Interviewer: The target is a DUF4440 domain-containing protein: MTDDAIRALWQTMAAGWNAGDAVRFASVFAADVDFVNVRGEALSGRGAVAGTHAGLFSGAYRGTTLAASVTLVRRLTPELSLVHVTSEIRPAGVVTHAQAVVRHAGAPEIAAFHNMIPKG

The starting minibinder is: MKFNFTNEEFDKIFEFIRKKFIKRAKELVKEYAEPGEIEKINKLVDKYVDEFIKEQVELWRKLN

Nothing here has been made or tested; structures and binding effects alike are predictions.

Binder loop residue F3 rests on target R39. How does the F3Y variant compare with the start in affinity?

Designer: Its predicted affinity is a close match, so the start remains the incumbent. The tyrosine lies against target P118 instead, apparently trading one contact for another.

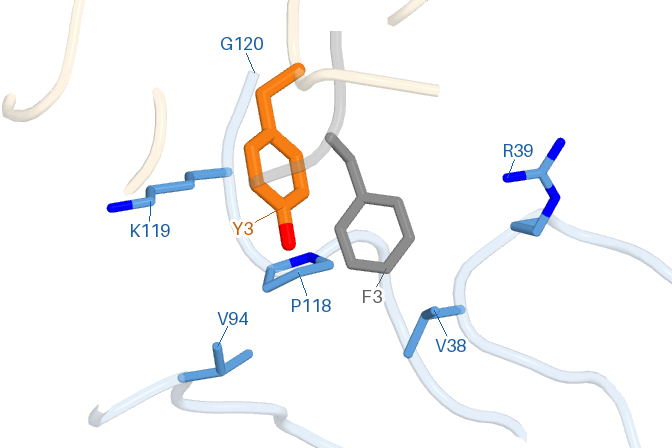
F3Y near target R39 and P118, with the old side chain gray, the new one orange and target residues blue. Dashes in these pictures mark polar contacts in a single prediction; the text goes by what most predictions agree on, which may be fewer bonds.

Interviewer: In the binder, L28 on helix 1 touches target L80 and V101, and V45 on helix 2 touches target L76. Does L28V with V45S enhance binding?

Designer: No, predicted binding falls sharply, and the variant cannot be placed reliably on the target. Shortening one side chain and making the other polar may weaken hydrophobic packing.

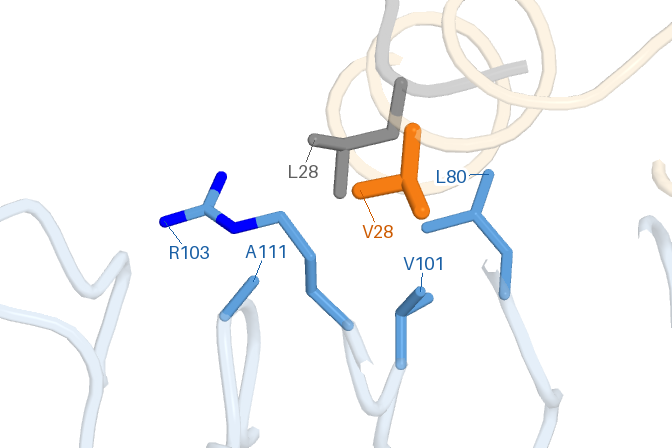
L28V, overlaid on the earlier design's pose, near target L80 and V101.

Interviewer: Does L28G alone, removing that leucine from target L80 and V101, impair binding?

Designer: No, modelled binding is left about intact, and the incumbent stays. Glycine only grazes L80, while binder F21 and Y32 pick up target L82 and T77, perhaps compensating. That casts suspicion on V45S in the previous pair, without isolating it.

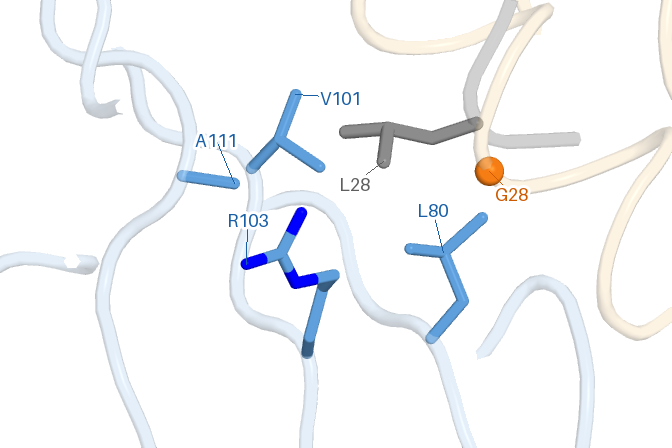
L28G beside target L80 and V101.

Interviewer: Does L28Y, at that same patch, disrupt association?

Designer: Yes, predicted association is weaker. Tyrosine keeps target L80 and V101 and adds A111, but binder R24 loses its hydrogen bond to the target's D32 backbone, and binder F21 leaves target A112. The bulky ring probably displaces its neighbours.

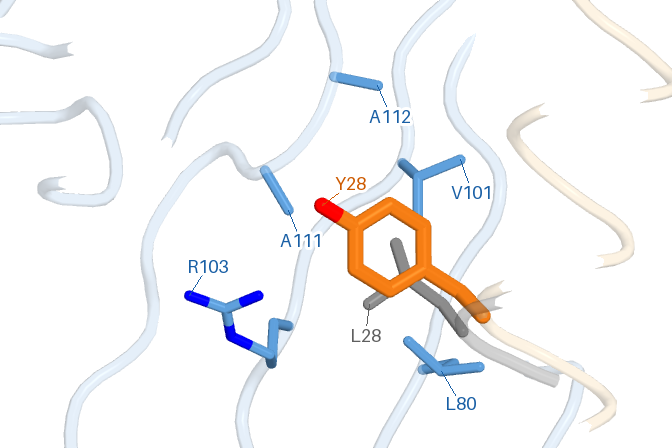
L28Y among target L80, V101 and A111.

Interviewer: Binder F10, on helix 1, brushes target I117. Binder Y48, on helix 2, contacts target L72, R74 and L82, with hydrogen bonds to R74 and H84. True or false: F10Y with Y48M would outperform the incumbent.

Designer: True, by a wide predicted margin, and it becomes the incumbent. Y10 settles against target I117 and hydrogen-bonds to its backbone, plausibly through the added hydroxyl. Flexible M48 keeps target R74 and L82 without the hydrogen bonds. Binder F5, L44 and N64 also gain contacts. Neither swap can be credited alone.

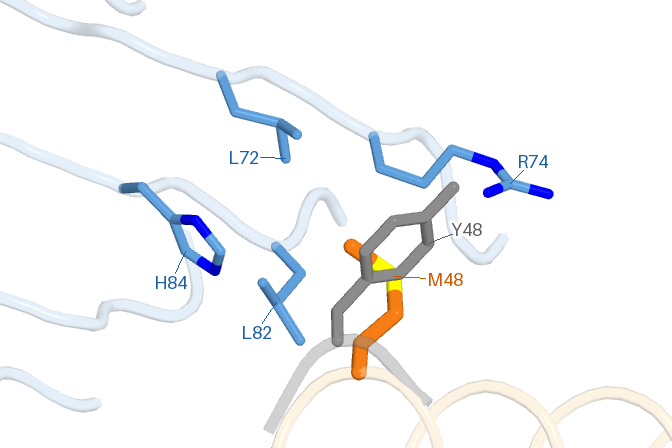
Y48M with target L72, R74, L82 and H84.

Interviewer: Binder F16, on helix 1, covers target G40. How does F16V compare with the incumbent?

Designer: It falls short in predicted affinity. Valine scarcely reaches G40, and binder K20 loses its salt bridge to target D34, though binder R24 gains one. Glycine has no side chain, so meeting it may take a longer partner.

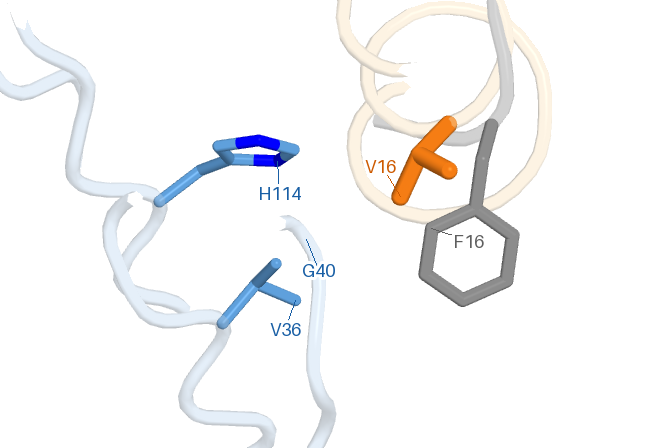
F16V near target V36, G40 and H114.

Interviewer: Binder F3 now touches target V38, R39 and I117, while Q56 on binder helix 2 hydrogen-bonds to target H97. Does F3R with Q56M enhance binding?

Designer: No, it reduces computed binding. R3 finds no lasting contact, and M56 touches target H97, M116 and P118 but lacks the hydrogen bond. The cost could come from that missing bond, the lost ring, or a positive charge near target R39.

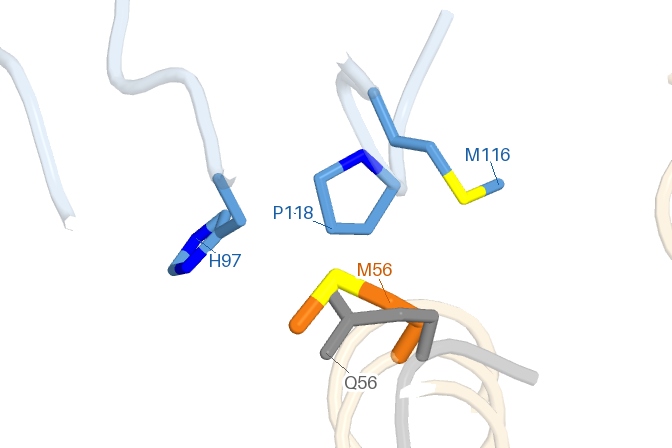
Q56M with target H97, M116 and P118.

Interviewer: Binder V49, on helix 2, only skims target Q99. Does V49A impair binding?

Designer: Yes, predicted binding is severely impaired. Alanine skims Q99 too, so the local contacts don't explain it. Elsewhere, binder Y10 loses its hydrogen bond to target I117, and binder L59 leaves target P118. Valine may brace the binder's own helices.

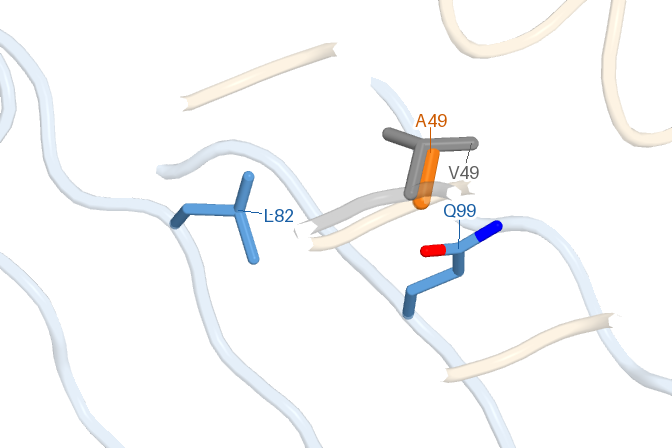
V49A near target L82 and Q99.

Interviewer: Binder loop residues F3 and F5 both lean on target R39, with F3 also on V38 and I117. Does F3V with F5H disrupt association?

Designer: Yes, modelled association weakens. Neither new residue stays in contact, and binder Y10 again loses its hydrogen bond. Large hydrophobic rings may be what holds this loop along the target's arginine.

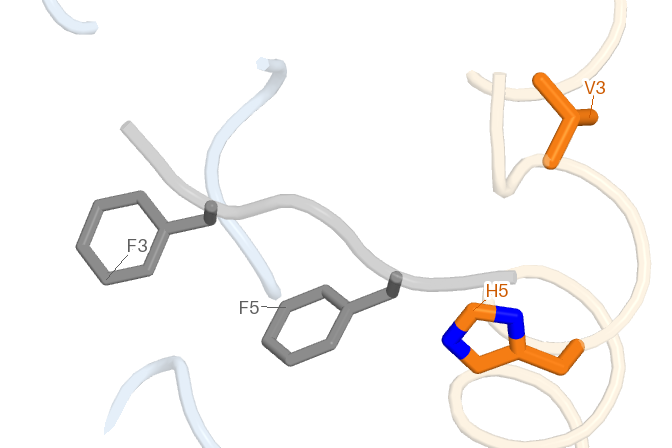
F3V and F5H, with the old binder overlaid on the new pose.

Interviewer: F14, on binder helix 1, has no consistent target contact in the incumbent. True or false: F14A would bind better.

Designer: True, it is predicted to, and it becomes the incumbent. Alanine just brushes target M116, while binder Y10 gains contact with that methionine and binder F52 loses it. Removing the ring may give Y10 room to settle.

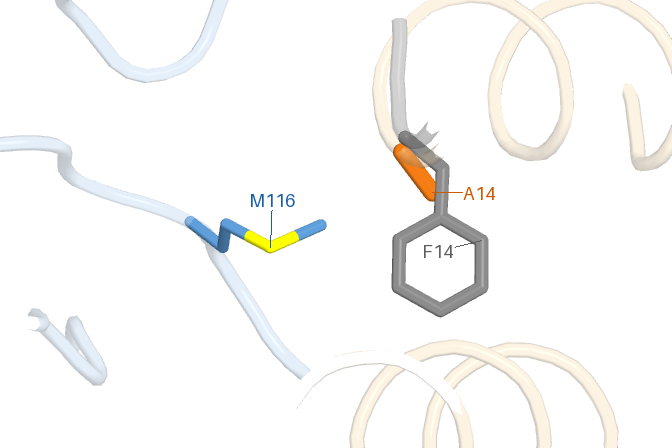
F14A beside target M116.

Interviewer: The binder's terminal M1 touches target Y61, I89 and V94, and its F16 covers target G40. How does M1I with F16L compare?

Designer: Predicted affinity is about equal, so the incumbent stays. I1 keeps target Y61 and V94, and L16 keeps G40, although binder K20 loses its salt bridge. Leucine seems to have the reach that valine lacks.

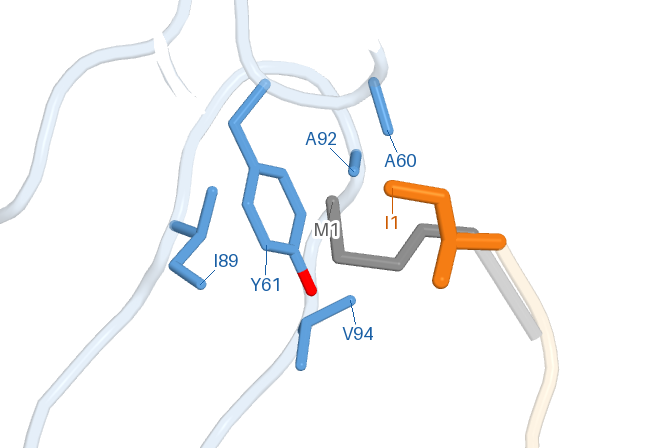
M1I near target Y61, I89 and V94.

Interviewer: Binder I17, on helix 1, sits against target V36, H114 and M116, and binder M48 against target L72, R74 and L82. Does I17K with M48E enhance binding?

Designer: No, computed binding is essentially unaltered, and neither swap is kept. K17 retains target V36 and M116 and hydrogen-bonds to the backbones of N37, V38 and N115. E48 forms a salt bridge with target R74. These bonds may only repay the cost of taking charges out of water.

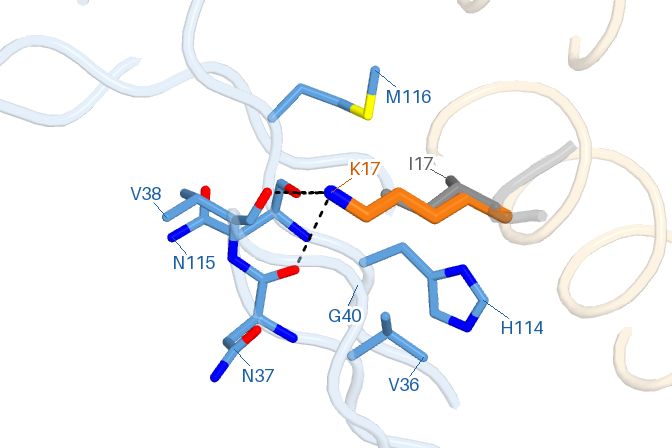
I17K among target V36, N37, V38, N115 and M116.

Interviewer: Binder Q56 hydrogen-bonds to target H97 and touches M116. The binder's terminal N64 hydrogen-bonds to the backbones of target P118 and G120 and touches K119. Does Q56F with N64L impair binding?

Designer: Yes, the predicted loss is large. F56 spreads over target H97, M116, I117 and P118, but L64 has no stable partner, and binder Y10 loses its packing against target M116 and I117. Lost hydrogen bonds, crowding by the ring, or both could be responsible.

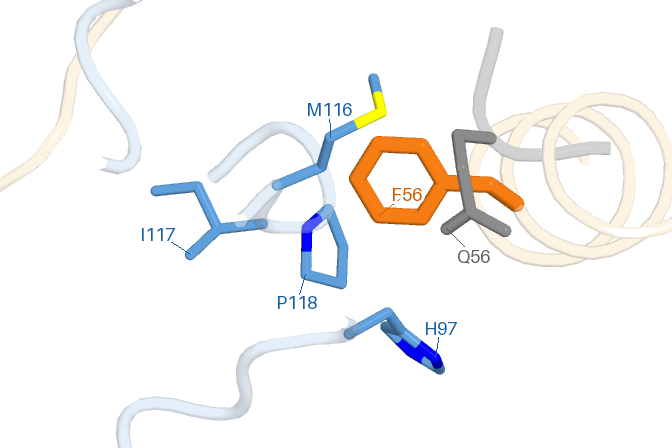
Q56F with target H97, M116, I117 and P118.

Interviewer: Binder L44, on helix 2, lies along target R74. Does L44Y disrupt association?

Designer: No, predicted association is largely unaffected, and the incumbent stays. Tyrosine meets target L76 instead, and binder M48 leaves target R74. The gain and losses appear to balance.

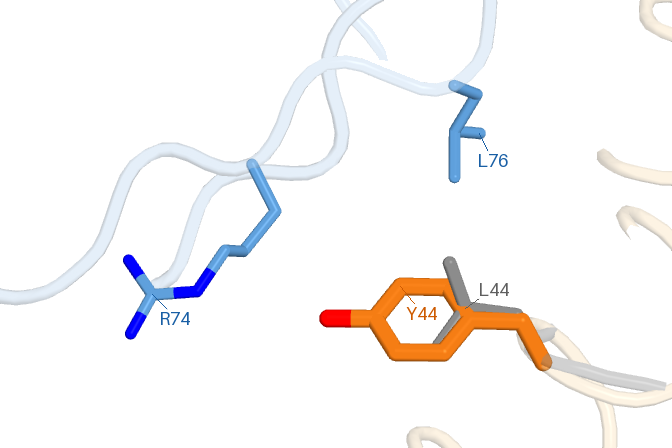
L44Y near target R74 and L76.

Interviewer: On binder helix 1, K20 forms a salt bridge with target D34 and touches V36 and H114. Binder R24 forms one with target D32 and hydrogen-bonds to the backbones of D32 and A111. True or false: K20R with R24K would outperform the incumbent.

Designer: False, the two are expected to tie, so the incumbent stands. R20 keeps the bridge to target D34, while K24 merely touches that residue. Position 24 loses its bonds but also its closeness to the target's positive R103, which may offset the loss.

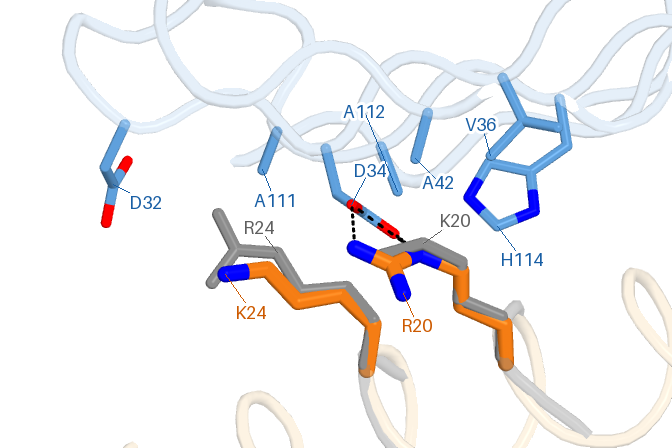
K20R and R24K with target D32, D34, A111 and H114.

Interviewer: Binder loop residue K2 lightly brushes target R39 and G120. How does K2Q compare?

Designer: It closely matches the incumbent in predicted affinity and is not kept. Glutamine only grazes R39, suggesting that this position contributes little.

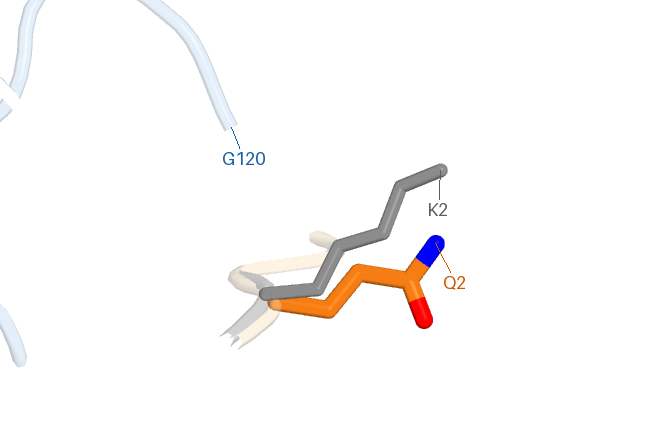
K2Q near target G120.

Interviewer: Which variant ranks highest overall?

Designer: The one carrying F10Y, F14A and Y48M. It has a confidently modelled interface and is predicted to bind far better than the start: MKFNFTNEEYDKIAEFIRKKFIKRAKELVKEYAEPGEIEKINKLVDKMVDEFIKEQVELWRKLN

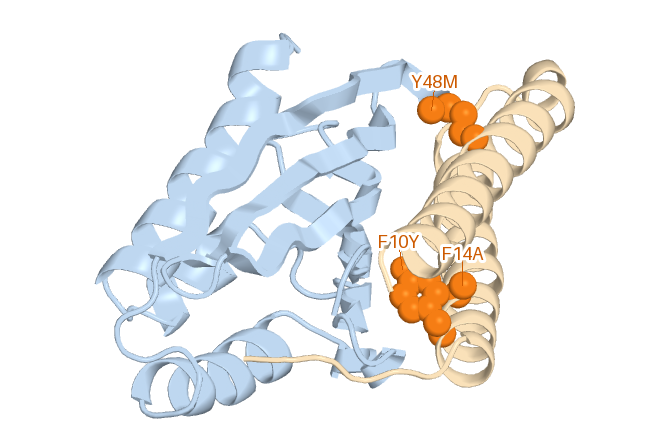
The final complex, with the target pale blue, the binder pale orange and the side chains that differ from the start as orange spheres.

Interviewer: What does this target want from a binder?

Designer: The predictions favor broad hydrophobic cover of its strands. Binder F21 lies over target Q99, V101 and H114, binder F52 over target H84 and H97, and binder I41 and V45 on target L76, though no variant isolates these positions. Binder I17 and M48 add to that cover, yet tolerate a pair of long charged replacements that find polar partners.

Around this core, the predictions favor positive residues at binder positions 20 and 24 near target D34 and D32, and hydrogen bonds from binder Y10, Q56 and N64 to target H97 and the backbone of the target's tail. They also favor aromatic rings at binder positions 3 and 5 near target R39, enough length at 16 to reach target G40, a small residue at 14 and valine at 49.

They disfavor tyrosine at binder position 28, valine at 16 and alanine at 49. With less certainty about the individual swaps, they also warn against a polar residue at 45 and against trading the hydrogen bonds at 56 and 64 for hydrophobic bulk.